# Stepwise redesign of a nanobody against fibronectin binding protein A

The starting design was a 120-residue nanobody that engaged its target mainly through CDR3. The target was fibronectin binding protein A from Bacillota, possibly a single domain of it. All structures and outcomes were computed rather than measured, so every effect on binding is a prediction.

Target sequence: MILVGKNNKQNDYLTNKLARNQELWFHVKDLPGSHVVIQSTEPDETSIQEAAMIAAYYSKARLSGSVPVDATLVKNVKKPNGSKPGYVIYDNQTTYFTTPDEDTVLKLREA

Starting nanobody: QVQLQESGGGLVQAGGSLRLSCAASGSTSRINDMGWYRQAPGKEREFVAGITNRGNTNYADSVKGRFTISRDNDTVYLQMNSLKPEDTAVYYCAAVVIYGLRLLELDFYWGQGTQVTVSS

Co-folded model of the target and the binder:
Amino acid sequence: MILVGKNNKQNDYLTNKLARNQELWFHVKDLPGSHVVIQSTEPDETSIQEAAMIAAYYSKARLSGSVPVDATLVKNVKKPNGSKPGYVIYDNQTTYFTTPDEDTVLKLREA
Amino acid sequence: QVQLQESGGGLVQAGGSLRLSCAASGSTSRINDMGWYRQAPGKEREFVAGITNRGNTNYADSVKGRFTISRDNDTVYLQMNSLKPEDTAVYYCAAVVIYGLRLLELDFYWGQGTQVTVSS
Repeated sequence: MILVGKNNKQNDYLTNKLARNQELWFHVKDLPGSHVVIQSTEPDETSIQEAAMIAAYYSKARLSGSVPVDATLVKNVKKPNGSKPGYVIYDNQTTYFTTPDEDTVLKLREA
Repeated sequence: QVQLQESGGGLVQAGGSLRLSCAASGSTSRINDMGWYRQAPGKEREFVAGITNRGNTNYADSVKGRFTISRDNDTVYLQMNSLKPEDTAVYYCAAVVIYGLRLLELDFYWGQGTQVTVSS
């Protein structure tokens, strides 16, 4: 129920093709990182905390102790014309601070 | 593990048409979406058209109205009409597989590509 892209093409596809306008989108603030979307229009607080942590884990801040992660609705995320796959601009975000946790990420994969 | 095989490429004059096909094999039950990308020399691979397992389609602006994607099970087709020299590229079939239960990750699988050349 939480989607993550692992490269520019996956991020572009996730954000611009799979995600719906009223779903919540996550990205690490001001650093390279994955796009993360919760597949729900009414996500609970647990899902929000998990998605923020996942975005921090799949980012350049993966080893940091307190990572700012922006969240906004998919409708507020725009791909400028002619931009590279995965490049977006966004607004109306809420910022969450989270610590990447590899053990939790592995458990959420349910291998 | 998904294997994709394209066919139908070739040389065609501007204004002409081609129909590309792509057959998926292997672990195809997890394929969520299929589609086409293309890469011209010196450029990055770009999205052309996609179709979901439920039949919803999406097109790049540059091909809307000229190209039509369709899907029959694990085979996808691209009907390319009113071809222009700018459409010259290697066309790659792509399959999107989504893994997981709580955390969903995407994988892309690619074919080897088929050359489309549009002469003036």

Numbering runs sequentially along each chain, not by an antibody scheme. All swaps were in the binder.

In CDR3, Arg102 and Leu104 made backbone hydrogen bonds to the strand at the target's N-terminus. Between them, Leu103 lay among target Ile2, Val4, Ile54, Leu108 and Arg109. Binder Asp33, Val96, Leu106 and Phe108 gathered around Tyr13 on a target helix, while Phe47 and Asn58 met target Lys17. Each round was compared with the working design, the best obtained up to that point.

## Round 1: p.Leu101Gly

The p.Leu101Gly swap in CDR3 was predicted to help binding and was kept. Leucine had rested against target Glu110. Glycine instead formed a backbone hydrogen bond with target Arg109, and binder Arg102 gained another with target Leu108. Glycine's flexibility probably let the main chains approach more closely.

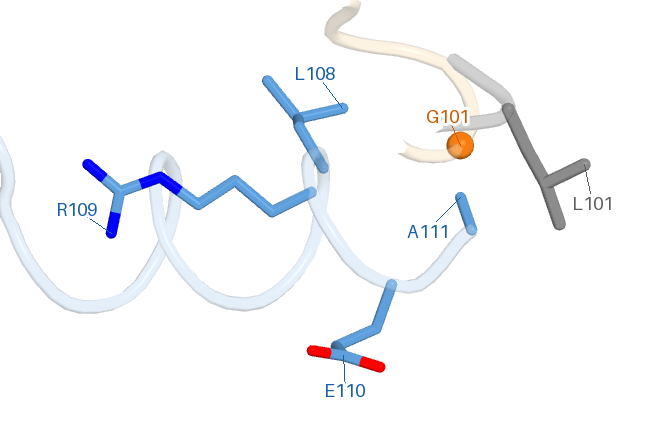
The p.Leu101Gly swap near target Leu108, Arg109 and Glu110, with the old side chain gray, the new one orange and target residues blue. Each close-up shows one of several predicted models, with close polar atoms joined by dashes; the text counts only contacts that most of the models share.

## Round 2: p.Asn56Arg and p.Ile98Leu

With p.Asn56Arg and p.Ile98Leu, the modelled interface was likely better, and both were carried forward. In CDR2, Asn56 had lacked a lasting contact. Arginine reached the backbone of target Lys17 and Leu18 with hydrogen bonds and lay against target Arg20 despite their shared charge. In CDR3, Leu98 touched target Leu3 more lightly than isoleucine had. Arginine's reach was the more plausible benefit, although the swaps were not separated.

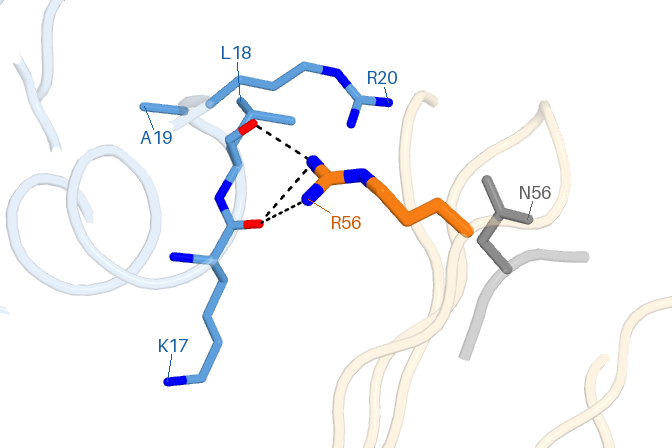
The p.Asn56Arg swap beside target Lys17, Leu18 and Arg20.

## Round 3: p.Val96Trp, p.Arg102Lys and p.Phe108Tyr

Predicted affinity was roughly maintained with p.Val96Trp, p.Arg102Lys and p.Phe108Tyr, all in CDR3, and the working design stood. Lysine reproduced arginine's contacts, including the salt bridge to target Glu50. Trp96 extended beyond target Tyr13 to Lys9 and Gln10, while Tyr108 traded target Gln10 and Tyr13 for Lys9. Binder Arg56 lost its hydrogen bonds, so gains and losses may have cancelled.

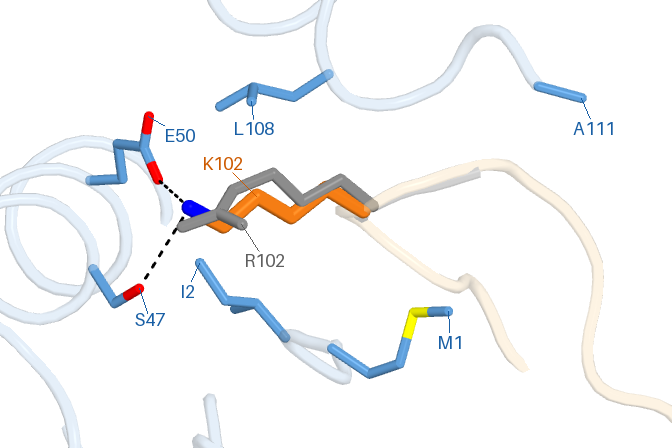
The p.Arg102Lys swap near target Ile2, Ser47, Glu50 and Leu108.

## Round 4: p.Asn32Ile and p.Leu103Phe

The p.Asn32Ile and p.Leu103Phe mutant was expected to bind far less avidly and was discarded. In CDR1, Ile32 made firmer contact with target Leu18. Phe103 additionally reached target Tyr58 and Val105 but lost leucine's backbone hydrogen bond to target Leu108, and binder Arg56 lost its hold. The ring may have been too bulky for the pocket, displacing the loop.

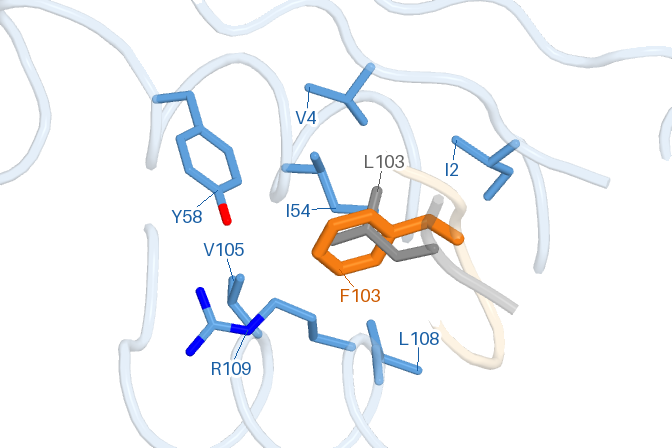
The p.Leu103Phe swap among target Ile2, Val4, Ile54, Tyr58 and Leu108.

## Round 5: p.Leu103Gln and p.Asp107Asn

For p.Leu103Gln with p.Asp107Asn, the prediction was weaker binding, and neither was kept. Gln103 gave up target Ile2 and hydrogen-bonded to target Tyr58, which binder Glu105 ceased to do. Further along CDR3, Asn107 lost aspartate's faint contact with target Gln10. Placing a polar amide in a largely hydrophobic pocket was the likelier cost.

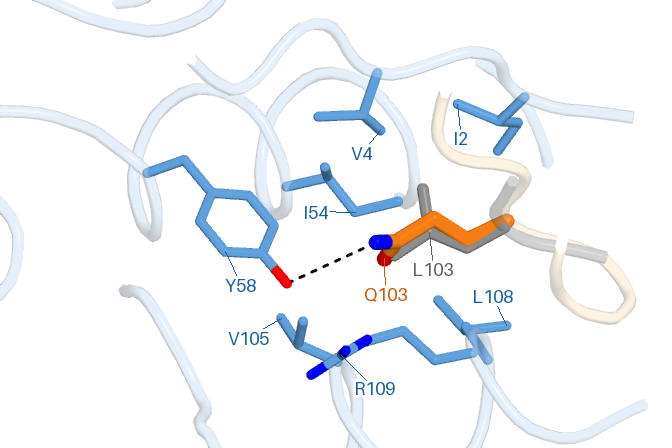
The p.Leu103Gln swap among target Ile2, Val4, Ile54 and Tyr58.

## Round 6: p.Arg102Tyr, p.Leu104Ala and p.Asp107Glu

Together, the CDR3 swaps p.Arg102Tyr, p.Leu104Ala and p.Asp107Glu were computed to help binding, and they entered the working design. Tyr102 exchanged arginine's salt bridge to target Glu50 for a hydrogen bond, and its ring added contact with target Met1, Ile2 and Glu50. Ala104 relinquished target Leu3 but preserved the backbone pairing, and binder Leu98 settled against Leu3. The longer Glu107 formed a salt bridge with target Lys6, although this did not persist in later models. No single swap could be credited.

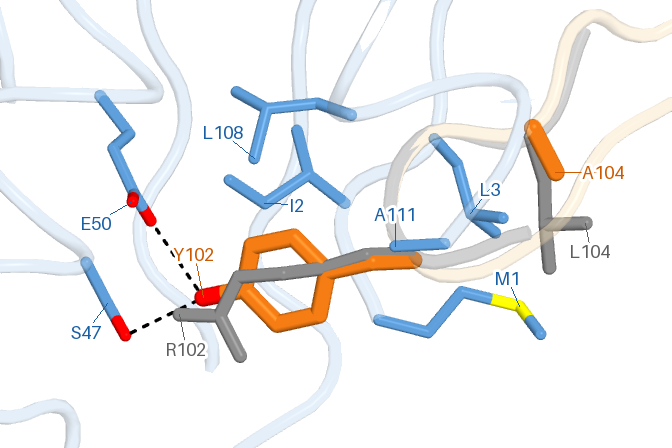
The p.Arg102Tyr and p.Leu104Ala swaps near target Met1, Ile2, Leu3 and Glu50.

## Round 7: p.Arg30Ser and p.Arg54Asp

The predicted interface was likely improved by p.Arg30Ser and p.Arg54Asp, and both were retained. Neither arginine had engaged the target consistently, nor did Ser30 in CDR1. Asp54 in CDR2, however, formed a salt bridge with target Arg20. Reversing the charge plausibly suited a patch where binder Arg56 already lay beside that positive residue.

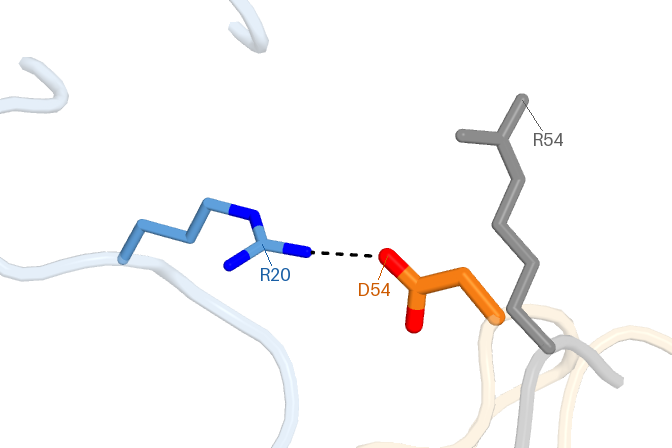
The p.Arg54Asp swap beside target Arg20.

## Round 8: p.Asp33Leu and p.Leu106Met

With p.Asp33Leu and p.Leu106Met, computed affinity fell sharply, and the pair was dropped. In CDR1, Leu33 still touched target Tyr13 but could not hydrogen-bond to it as aspartate had. In CDR3, Met106 added contact with that tyrosine but lost the backbone hydrogen bond to target Val4. Binder Arg56 also lost its bond to target Lys17. The added nonpolar contact apparently could not replace these polar links.

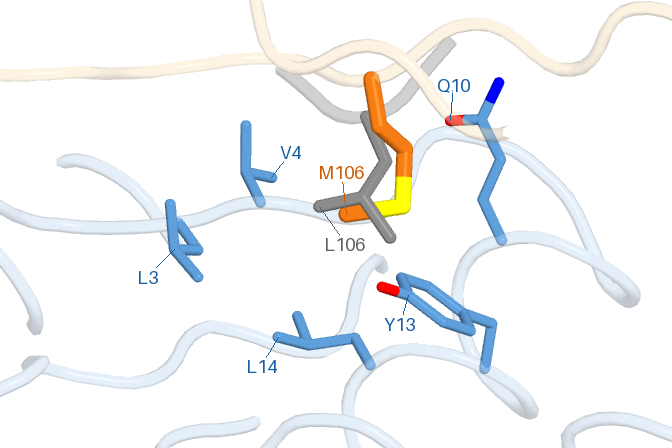
The p.Leu106Met swap near target Val4, Gln10, Tyr13 and Leu14.

## Round 9: p.Val96Ile and p.Tyr99Arg

The mutant carrying p.Val96Ile and p.Tyr99Arg in CDR3 was expected to bind more avidly and became the working design. Ile96 lay against target Tyr13 as valine had, and neither residue at position 99 held a stable contact. The extra carbon of isoleucine may have improved the fit, but the contacts did not explain the gain.

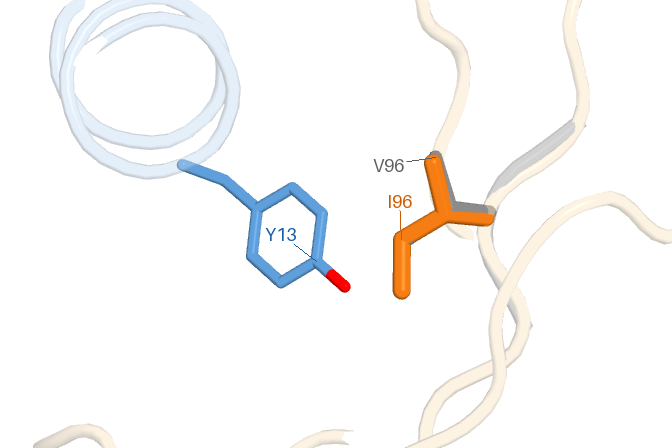
The p.Val96Ile swap beside target Tyr13.

## Round 10: p.Leu98Glu, p.Tyr102His and p.Glu107Gly

The prediction for p.Leu98Glu, p.Tyr102His and p.Glu107Gly was much weaker binding, and all were set aside. His102 kept the hydrogen bond to target Glu50, but its smaller ring no longer covered target Met1, Ile2 or Glu50. Glu98 put a charge against the hydrophobic target Leu3, and Gly107 lost a marginal contact with target Gln10. Poorer nonpolar burial at positions 98 and 102 may have contributed.

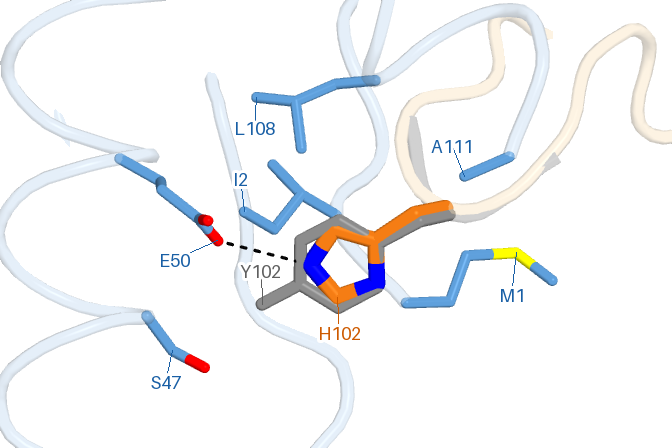
The p.Tyr102His swap near target Met1, Ile2, Glu50 and Leu108.

## Round 11: p.Leu103Ile and p.Glu107Leu

The combination of p.Leu103Ile and p.Glu107Leu was predicted to hurt binding and was not adopted. Ile103 lost target Ile2 and Val4 and the backbone bond to target Leu108, while binder Gly101 lost its bond to target Arg109. Leu107 made no lasting contact where glutamate had grazed target Gln10. Because isoleucine matches leucine in size, branching close to the backbone was a plausible cause.

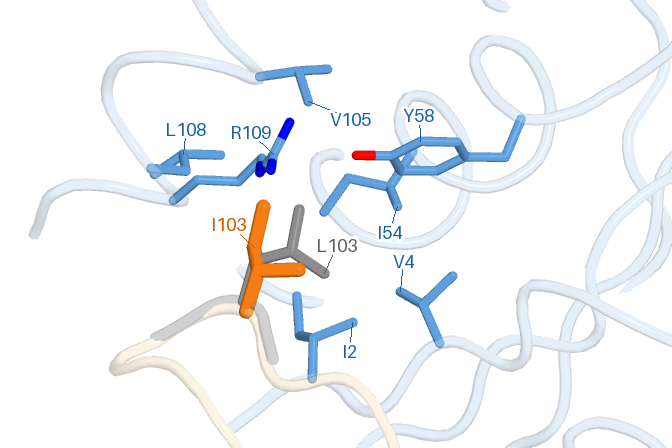
The p.Leu103Ile swap among target Ile2, Val4, Ile54 and Leu108.

## Round 12: p.Asp33Glu and p.Leu103Phe

With p.Asp33Glu and p.Leu103Phe, the modelled interface was likely far worse, and the working design remained. Glu33 preserved aspartate's interactions with target Tyr13. Phe103 again reached more of the pocket while forfeiting the backbone bond to target Leu108, and binder Asp54 lost its salt bridge. The repeat of a large loss, with a different accompanying swap, cast further suspicion on phenylalanine.

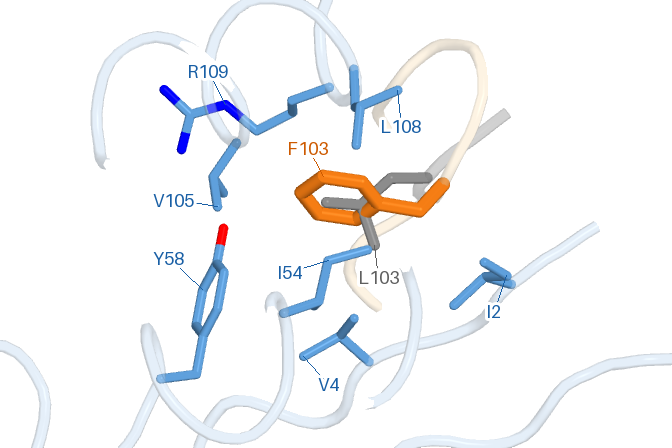
The p.Leu103Phe swap among target Ile54, Tyr58, Val105 and Leu108.

## Round 13: p.Arg56Leu

Predicted affinity decreased with p.Arg56Leu, so arginine stayed. Leucine could not donate side-chain hydrogen bonds to the backbone of target Lys17 and Leu18, and it only brushed target Arg20. Binder Asp54 also lost its salt bridge, and Asn58 its bond to target Lys17. This lone swap suggested that Arg56 supported the surrounding CDR2 network, outweighing any repulsion from target Arg20.

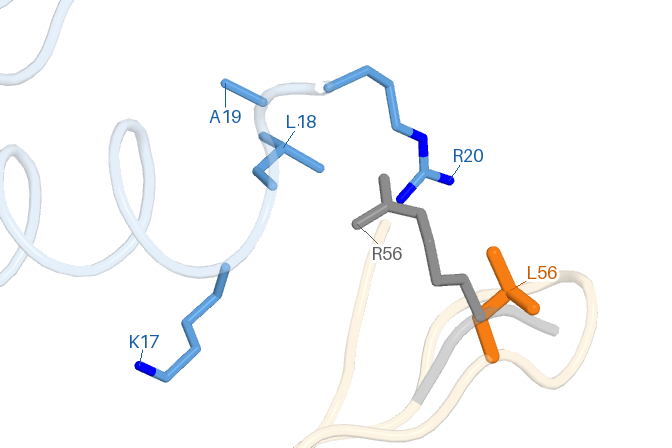
The p.Arg56Leu swap beside target Lys17, Leu18 and Arg20.

## Round 14: p.Gly100Tyr and p.Tyr102Val

The p.Gly100Tyr and p.Tyr102Val mutant was expected to bind less avidly and was passed over. Val102 kept its backbone bonds but lost the hydrogen bond to target Glu50 and the ring's cover of target Met1 and Ile2. Tyr100 found no partner where glycine had skimmed target Arg109, and binder Gly101 lost its bond to that residue. Either the shorter side chain or a stiffer CDR3 turn could have been responsible.

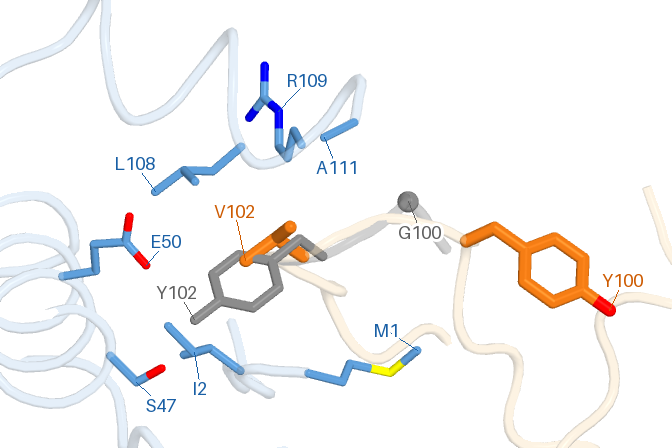
The p.Tyr102Val and p.Gly100Tyr swaps near target Met1, Ile2, Glu50 and Arg109.

## Round 15: p.Asn58Leu, p.Tyr102Phe and p.Glu105Asp

For p.Asn58Leu, p.Tyr102Phe and p.Glu105Asp, the computed verdict was weaker binding, and none was retained. In CDR2, Leu58 still touched target Lys17 but no longer hydrogen-bonded to its backbone. Phe102, lacking the hydroxyl, lost target Glu50. The shorter Asp105 kept the salt bridge to target Arg109 and bonded to target Gln10, but lost the polar links to target Lys6 and Tyr58. Each swap removed a polar interaction, leaving the cause unresolved.

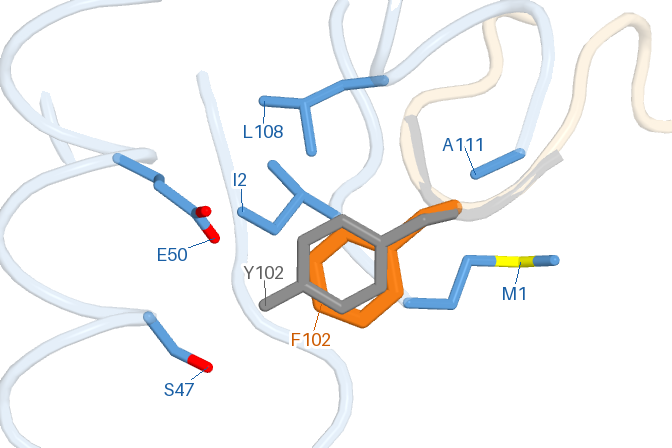
The p.Tyr102Phe swap near target Met1, Ile2, Glu50 and Leu108.

## Round 16: p.Glu105Ile and p.Glu107Met

The p.Glu105Ile and p.Glu107Met swaps were predicted to be about neutral for binding, leaving the working design unchanged. Ile105 touched only target Lys6, giving up glutamate's salt bridges to target Lys6 and Arg109 and its hydrogen bond to target Tyr58. Met107, like glutamate, merely grazed target Gln10. The contacts did not explain this tolerance, though salt bridges can yield little once the cost of shedding water is paid.

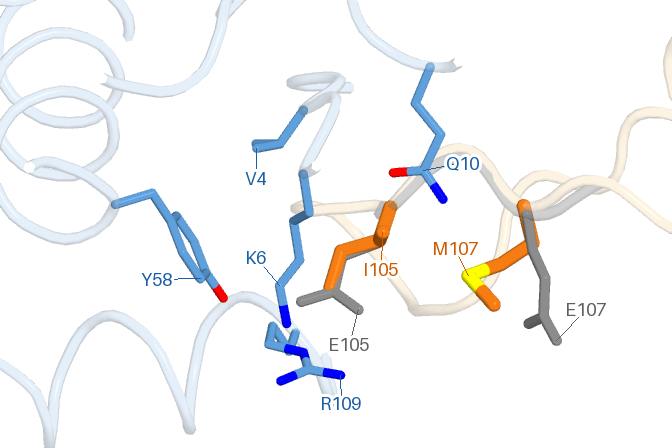
The p.Glu105Ile and p.Glu107Met swaps near target Lys6, Gln10, Tyr58 and Arg109.

## Round 17: p.Asn32Arg, p.Leu98Met and p.Leu103Gln

The predicted interface with p.Asn32Arg, p.Leu98Met and p.Leu103Gln was likely much poorer, and the variant was discarded. Arg32 lost asparagine's slight contact with target Leu18, while Met98 stayed against target Leu3. Gln103 hydrogen-bonded to target Tyr58 and the backbone of target Val105 but left target Ile2 and Leu108. Binder residues 101 to 103 all lost their backbone bonds to target Leu108 or Arg109, suggesting that glutamine had unseated this stretch.

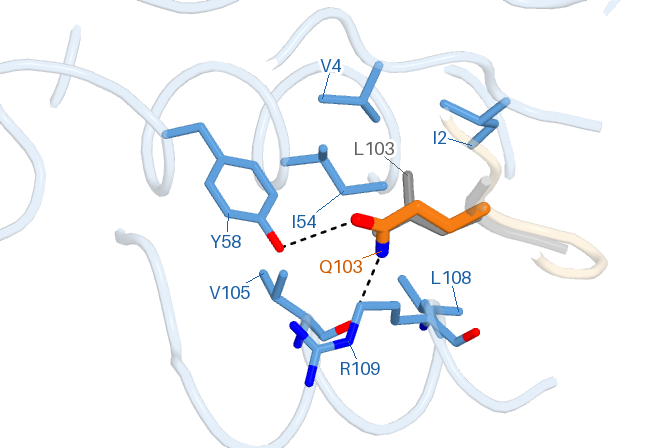
The p.Leu103Gln swap among target Ile2, Tyr58, Val105 and Leu108.

## Round 18: p.Thr52Ser and p.Ala104Pro

Modelled affinity dropped steeply with p.Thr52Ser and p.Ala104Pro, and neither was carried forward. In CDR2, Ser52 lost threonine's light contact with target Leu18. Pro104 touched target Leu3 as well as Met1, but the backbone bonds to target Ile2 and Val4 disappeared. Proline has no amide hydrogen and restricts the main chain, so broken strand pairing was the likely explanation.

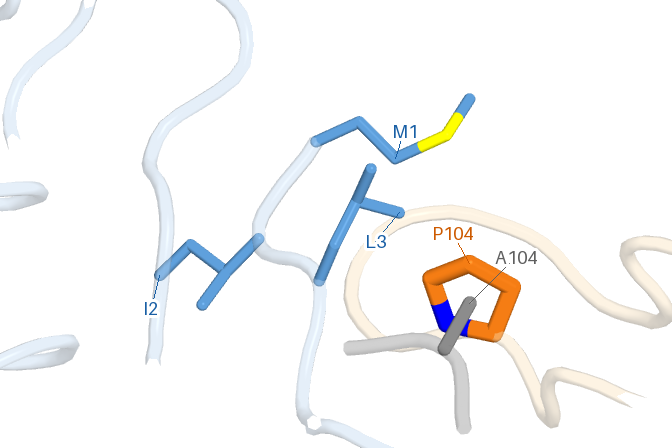
The p.Ala104Pro swap beside target Met1, Ile2 and Leu3.

## Round 19: p.Tyr102Phe and p.Phe108Trp

The p.Tyr102Phe and p.Phe108Trp mutant was expected to bind less avidly and was not kept. Phe102 again held its nonpolar contacts but lost target Glu50. Trp108 remained against target Gln10 and Tyr13 but left target Lys9, as did Tyr37 in the binder's framework. The result was consistent with a useful tyrosine hydroxyl, although tryptophan's bulk may also have mattered.

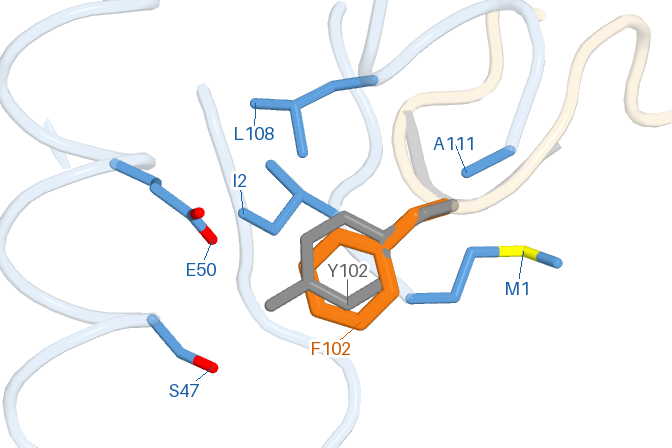
The p.Tyr102Phe swap near target Met1, Ile2, Ser47 and Glu50.

## The resulting design and the target's preferences

The best design overall emerged in round 9, carrying p.Arg30Ser, p.Arg54Asp, p.Asn56Arg, p.Val96Ile, p.Ile98Leu, p.Tyr99Arg, p.Leu101Gly, p.Arg102Tyr, p.Leu104Ala and p.Asp107Glu. It was predicted to bind far better than the starting design, and its interface was modelled with confidence.

Final nanobody: QVQLQESGGGLVQAGGSLRLSCAASGSTSSINDMGWYRQAPGKEREFVAGITNDGRTNYADSVKGRFTISRDNDTVYLQMNSLKPEDTAVYYCAAIVLRGGYLAELEFYWGQGTQVTVSS

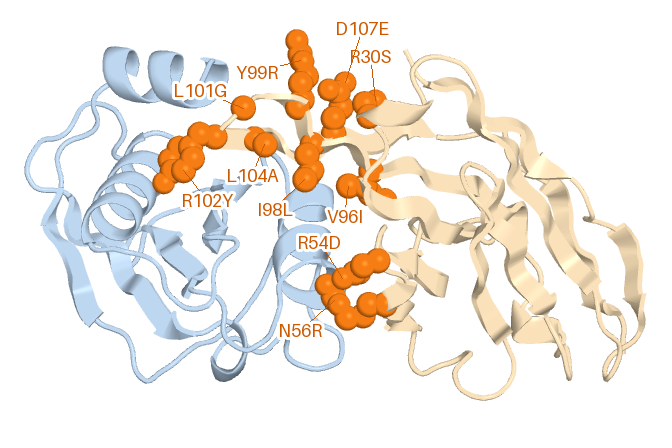
The whole final complex, with the target pale blue, the binder pale orange and side chains that differ from the start as orange spheres.

Above all, the predictions favored a CDR3 whose backbone paired with target Ile2 and Val4 on one side and target Leu108 and Arg109 on the other. That arrangement was best served by glycine at binder position 101, tyrosine at 102 to combine a ring with a hydrogen bond to target Glu50, and leucine in the hydrophobic pocket at 103. Alanine sufficed at 104.

Along the target's Tyr13 helix, the predictions favored a hydrogen-bond acceptor at binder position 33, with hydrophobic Ile96, Leu106 and Phe108 nearby. Around target Lys17 to Arg20, they favored an acid at binder position 54 and side-chain hydrogen-bond donors at 56 and 58. Only the preferences at 56 and 101 rested on single swaps. Binder positions 105 and 107 appeared more permissive.

The models argued against aromatic, polar or beta-branched replacements for binder Leu103, proline at 104, and stripping the hydrogen-bonding groups from Asp33, Arg56 or Tyr102. Added side-chain contact was generally disfavored when it came at the expense of the backbone pairing.